Student: The target is an ABC transporter from Proteiniborus ethanoligenes, possibly just one domain, and the binder is a nanobody.

Target: MRQDAILFEDTLRNNITMYQDVPDEKVISILSKVGLDSYANHDSLDMLILEGGTNLSGGEKRRVTLARSCLYS

Starting binder: QVQLVESGGGLVQPGGSLRLSCAASGFTISDKLMGWYRQAPGKQRELVARFYKSRGIRYADSVKGRFTISGDNAKNTVYLQMNSLKPEDTAVYYCNAILFSGTYGSPVGRYWGQGTQVTVSS

A model of the two together, with the target as the first chain:
């Protein structure tokens, strides 16, 4: 199984939910759990992630992909 | 075997149109993140359009209003209709797929085609 961070140009919400119908409150809760408290709010869910997460730090990229894993584990 | 095969590229004059096709095999496109990317000489590969059902459509700002991505589930094929082509659209265009696991799955892989050349020149 590949463990690579796959981030694509779209919103933070879509990068975490993979377009599934997930309540924003759950996404926000998971963001807090993975240590992305500054993004754990409704306004940040619409933030644009650039292709490959190039506008994020390496730590932020890892935590966004961790949030996705927590949501779908 | 996951495979993506692009076609439809070519040489066209400014203002012209082309339709690119991406025939997929080894998976069904209907629930996958499908997209078109391009890479011009000396530049990084960039998103052109992405398609996930009716709700996941995104275009690069430089192509909005001119390009349309679509899918034909019966032919398992994704299209990129390119209208009003400009010299700056010259690039190799790549089809891309992101495959998921399960109903709520995480991405399990990203796959690329070999690319098709589009050249817009007067």

What is the site like?

Tutor: It is mostly loops, including target F8, E9, D10, M18, Y19, Q20 and E51, plus a helix bearing R68, S69 and Y72. All structures and binding changes here are predictions, not measurements. Nanobody numbering is sequential, and each variant is compared with the template, the best design so far.

Student: Does Y104Q, in CDR3, reduce predicted binding?

Tutor: No, binding holds. Glutamine gives up the tyrosine's packing on target Q20 and Y72, while binder Y52 picks up target M18. The ring seems dispensable.

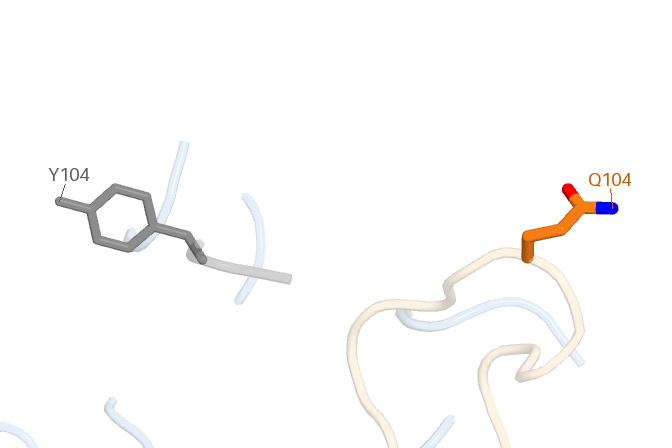
Y104Q, with old side chains gray, new ones orange and target residues blue throughout, though none is close enough here. These views use one predicted model apiece and draw its polar contacts as dashes; only those that persist from model to model count as bonds in the text.

Student: With L33Q in CDR1, would the modelled grip be firmer?

Tutor: No, less firm. Leucine rests against target F8 and Y19; with glutamine, the binder cannot be placed reliably. A polar amide probably suits that aromatic patch poorly.

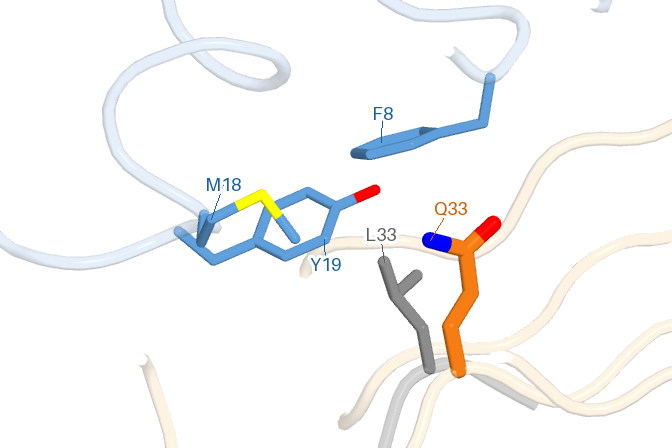
L33Q beside target F8, M18 and Y19.

Student: Claim: G56V, in CDR2, makes a better binder. Agree?

Tutor: Disagree; it is predicted to bind worse. Glycine grazes target Y19, and valine leaves the binding position uncertain. Perhaps the loop needs glycine's flexibility or small size.

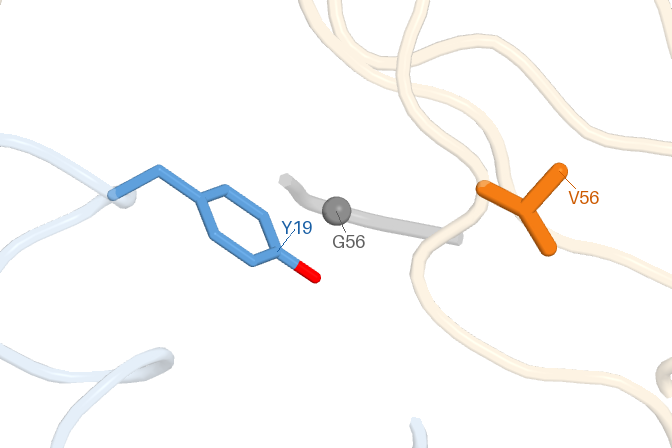
G56V laid onto the earlier pose, near target Y19.

Student: Does Y104W enhance predicted binding?

Tutor: No, it is essentially unaltered. Tryptophan covers target Q20 and Y72 as tyrosine does, so the larger ring apparently adds little.

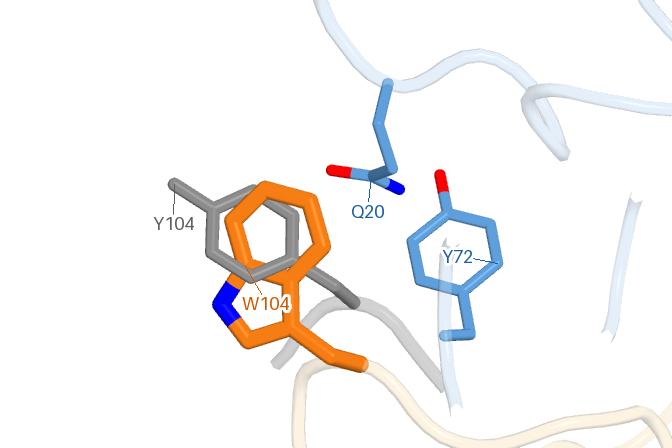
Y104W with target Q20 and Y72.

Student: Does G102F, in CDR3, reduce predicted binding?

Tutor: No, it increases it, and this becomes the template. Glycine has no lasting contact, whereas phenylalanine lies against target Q20 and Y72, plausibly burying exposed surface.

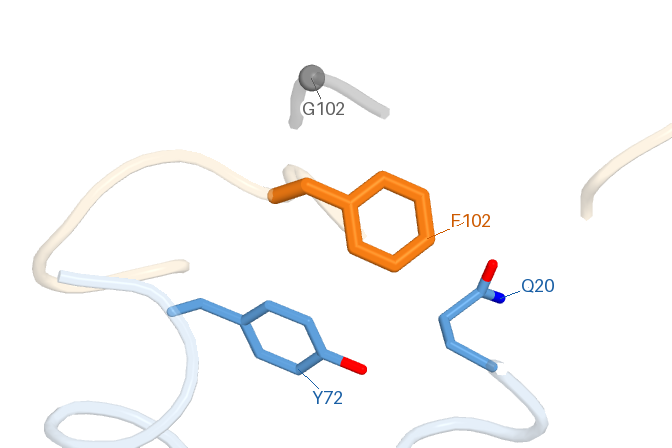
G102F with target Q20 and Y72.

Student: Would F102G with neighboring T103A hold more firmly?

Tutor: No, less firmly in the model. The ring's packing and threonine's light touch on target Y72 vanish, although binder S106 gains a hydrogen bond to target S69, and binder P107 meets target I6 and R68. Losing the ring probably matters, but T103A may contribute.

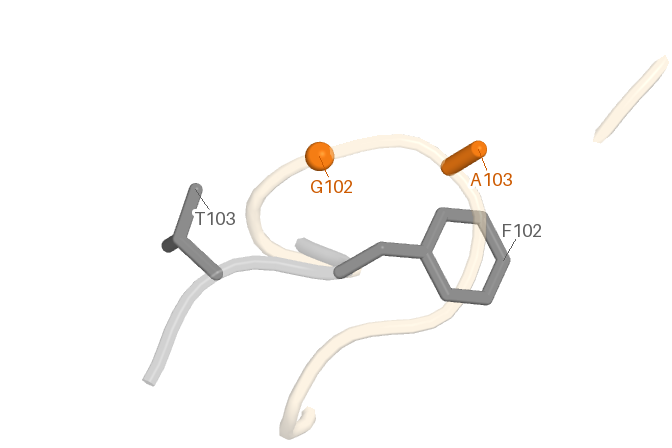
F102G and T103A, with the old binder laid onto the new pose.

Student: Claim: R50V, in CDR2, beats the template. Agree?

Tutor: Disagree; predicted binding is far worse, with no dependable pose. Arginine lies against target F8 and Y19, hydrogen-bonds to E9's backbone and forms a salt bridge with D10. Valine lacks both the reach and the charge.

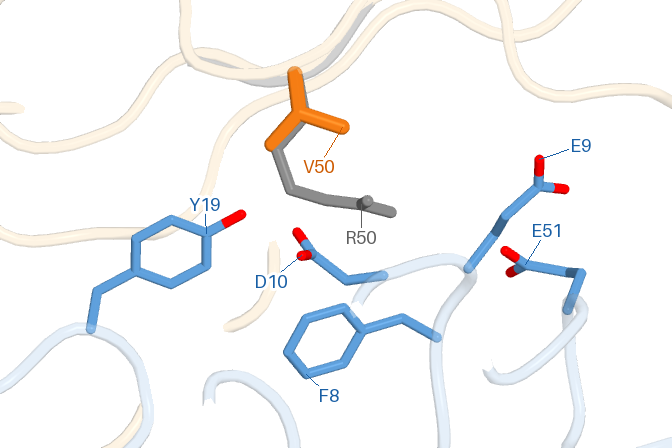
R50V laid onto the earlier pose, near target F8, E9, D10, Y19 and E51.

Student: Does P107I, in CDR3, enhance predicted binding?

Tutor: Yes, and it joins the template. Proline only brushes target D4; isoleucine nestles against I6, M18 and R68. Binder G105's backbone also gains hydrogen bonds to target S69, so removing proline may let the loop settle.

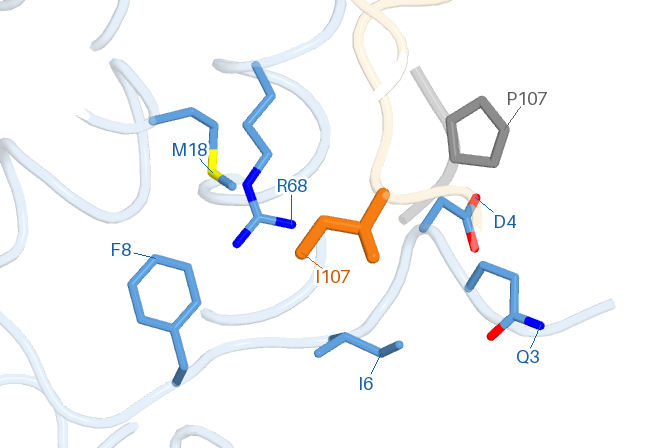
P107I among target D4, I6, F8, M18 and R68.

Student: Does Y52N, in CDR2, reduce predicted binding?

Tutor: Yes, it reduces it. Asparagine still meets target Y19 but loses tyrosine's hydrogen bond to Q20. Binder R55 now leans on target Q20, apparently without making up for the lost ring.

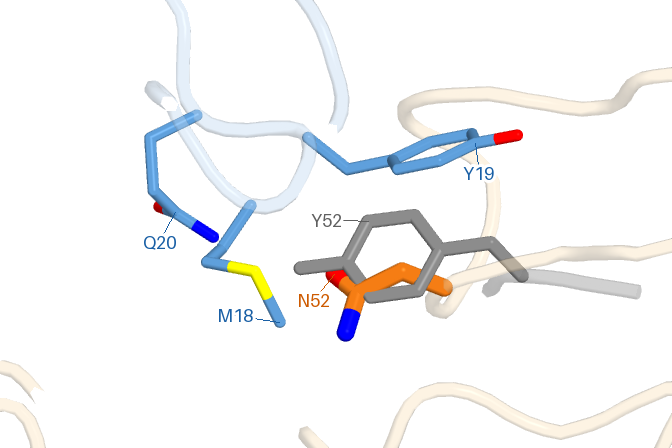
Y52N with target M18, Y19 and Q20.

Student: Would L33M give a firmer hold?

Tutor: No, a far weaker one is predicted. Methionine keeps leucine's contacts with target F8 and Y19, and binder F102 gains target M18. However, binder Y52 loses its bond to target Q20, and binder I107 leaves target M18. These shifts hardly explain so large a drop.

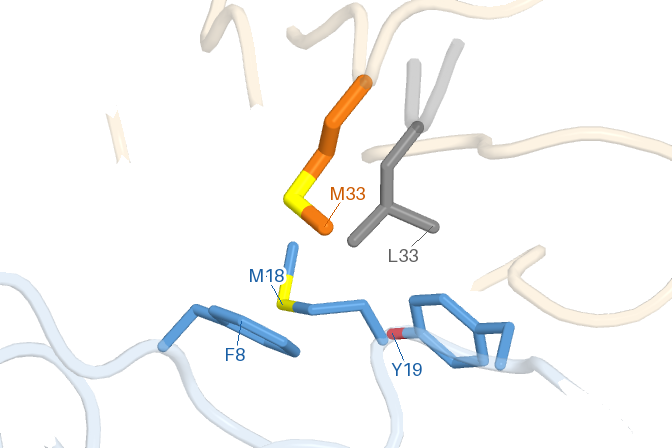
L33M with target F8, M18 and Y19.

Student: Claim: L33W with Y104V makes a better binder. Agree?

Tutor: Agree, it is predicted to bind better, and both edits enter the template. Tryptophan trades target F8 for M18, keeps Y19 and hydrogen-bonds to M18's backbone. Valine, like the tyrosine in this template, only skims target S69 and S73. Binder framework L47 gains a backbone hydrogen bond to target E9, while binder I107 and R110 lose target M18 and I6, respectively. The contacts point toward tryptophan, but neither edit is isolated.

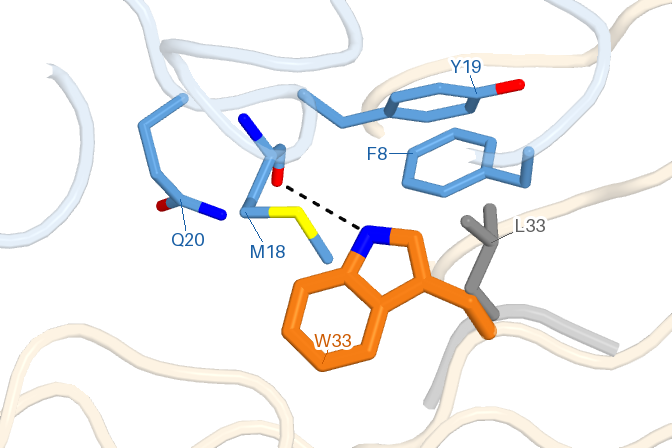
L33W with target F8, M18, Y19 and Q20.

Student: Does F100L, in CDR3, enhance predicted binding?

Tutor: No, it reduces it sharply. Phenylalanine sits against target M18, R68 and Y72; with leucine, no convincing pose emerges. Being hydrophobic seems insufficient here.

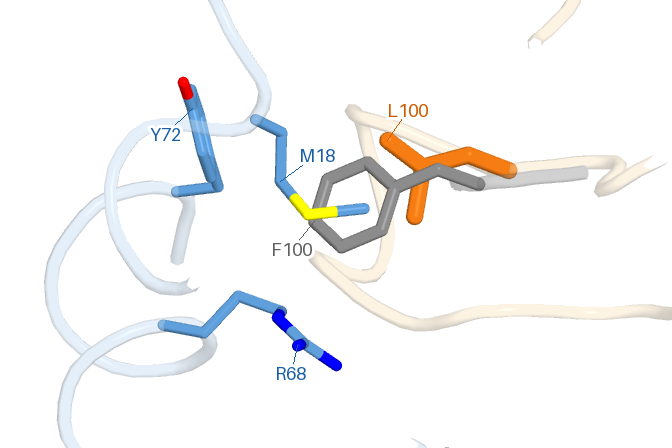
F100L near target M18, R68 and Y72.

Student: Does R110K, in CDR3, reduce predicted binding?

Tutor: No, binding holds, and the template keeps arginine. Lysine preserves the salt bridge with target E51 and adds a hydrogen bond to L7's backbone, while binder W112 reaches target E51. Either positive side chain seems to serve.

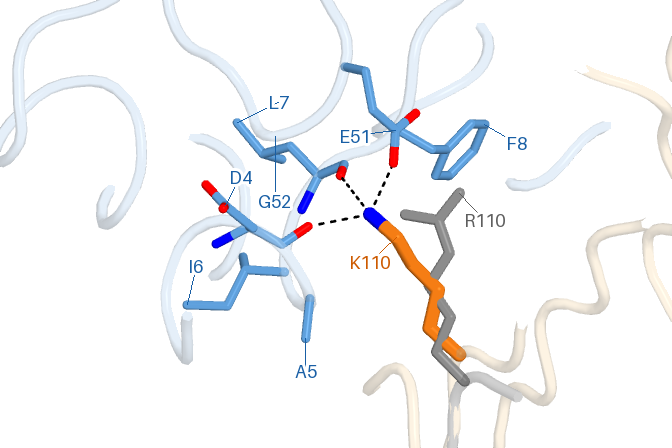
R110K with target I6, L7, F8 and E51.

Student: With Y52E, would the binder hold more firmly?

Tutor: No, far less firmly in the model, and its placement becomes unreliable. Glutamate removes the ring lying on target Y19 and puts negative charge near target D10, which may repel it.

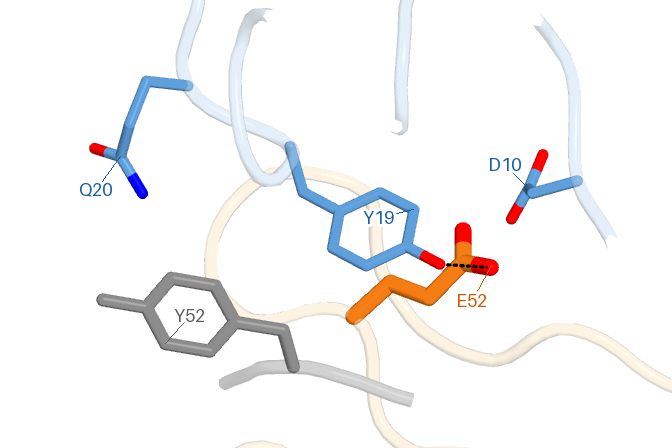
Y52E near target D10, Y19 and Q20.

Student: Claim: R110G improves on the template. Agree?

Tutor: Disagree; it is predicted to bind worse. Glycine forfeits the salt bridge with target E51 and merely grazes I6, while binder R50 slips off target Y19. Since lysine is tolerated, charge probably matters.

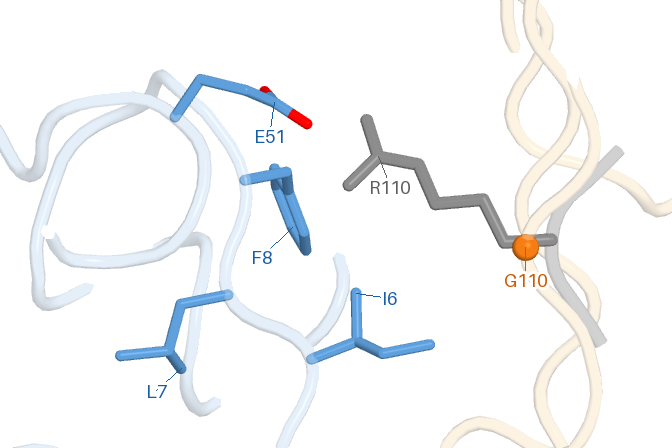
R110G with target I6, L7, F8 and E51.

Student: Does F102Y enhance predicted binding?

Tutor: No, it reduces it greatly. Tyrosine keeps target Q20 and Y72, adds packing on M18, and hydrogen-bonds to Q20 and M18's backbone; binder R110 also regains target I6. But binder W33 loses its own bond to that backbone, binder L47 its bond to target E9, and binder I107 its contact with target F8. The hydroxyl may compete with tryptophan and unsettle the interface.

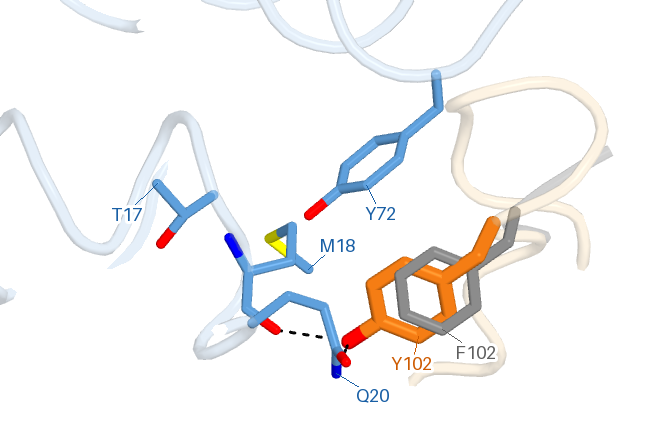
F102Y with target T17, M18, Q20 and Y72.

Student: Does G56A with T103A reduce predicted binding?

Tutor: Yes, it reduces it. Position 56 loses its faint contact with target Y19, position 103 still skims target S73, and binder R50 leaves target Y19. Both edited positions also feature in earlier losses, so neither can be singled out.

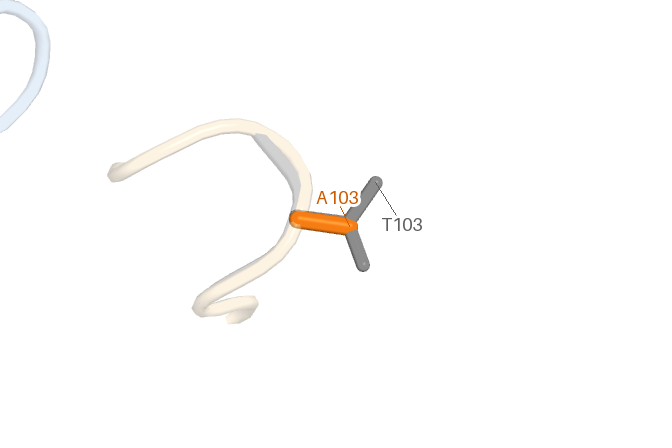
T103A, with no target residue close enough to draw.

Student: Would F100H give a firmer hold?

Tutor: No, a much weaker one is predicted, without a trustworthy pose. Histidine is aromatic, but smaller and more polar than the phenylalanine against target M18, R68 and Y72. Together with leucine, this suggests a need for a full-sized nonpolar ring.

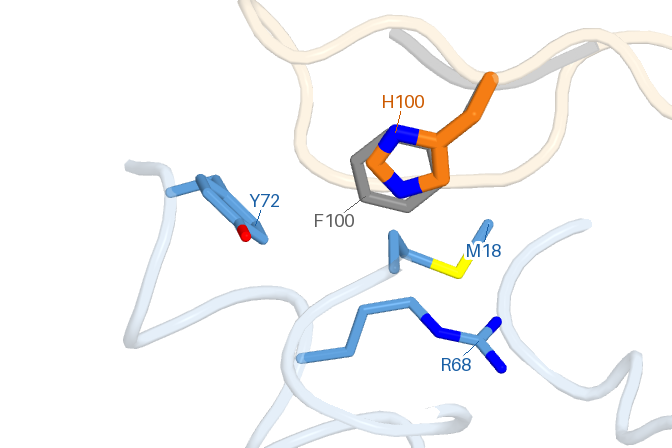
F100H near target M18, R68 and Y72.

Student: Claim: G105S, in CDR3, makes a better binder. Agree?

Tutor: Disagree; predicted binding is worse. Serine keeps a backbone hydrogen bond to target S69, packs against S69 and Y72, and bonds to Y72's backbone. Yet glycine's backbone-to-backbone bond with S69 disappears, suggesting that this close approach matters more.

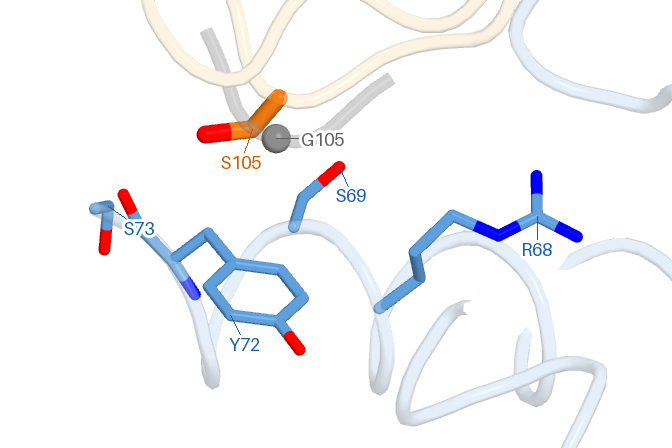
G105S with target R68, S69, Y72 and S73.

Student: Which design is best overall?

Tutor: The template carrying L33W, G102F, Y104V and P107I. It is predicted to bind far better than the start, with a confidently modelled interface.

Final binder: QVQLVESGGGLVQPGGSLRLSCAASGFTISDKWMGWYRQAPGKQRELVARFYKSRGIRYADSVKGRFTISGDNAKNTVYLQMNSLKPEDTAVYYCNAILFSFTVGSIVGRYWGQGTQVTVSS

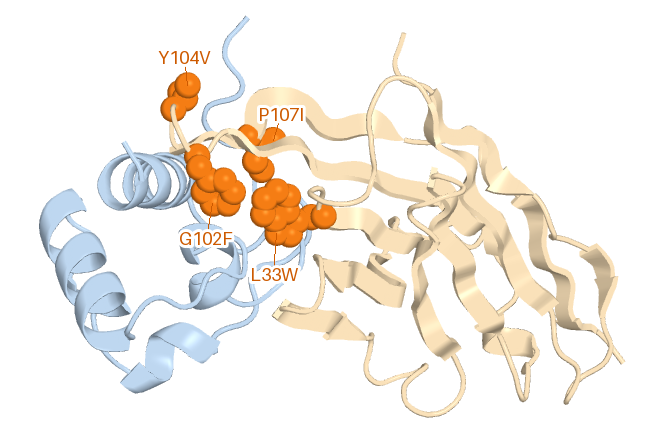
The final complex, with the target pale blue, the binder pale orange and side chains that differ from the start as orange spheres.

Student: What does this target want from a binder?

Tutor: The predictions favor rings around target M18, Y19, Q20 and Y72: binder Y52, F100, F102 and, with its credit shared with V104, W33. They also favor hydrophobic isoleucine at binder 107, against target I6, F8 and R68.

The target's acidic residues suit positive partners: binder R50 at D10, and arginine or lysine at binder 110 for E51. Binder Y37, R55, R58 and I98 also make contact, but are untested.

The predictions favor keeping glycine at binder 105 and probably 56, while 104 looks tolerant. They argue against glutamine or methionine at 33, asparagine or glutamate at 52, leucine or histidine at 100, tyrosine at 102, and stripping the charged side chain from 50 or 110. Extra hydrogen bonds seem a poor bargain when they displace existing backbone bonds.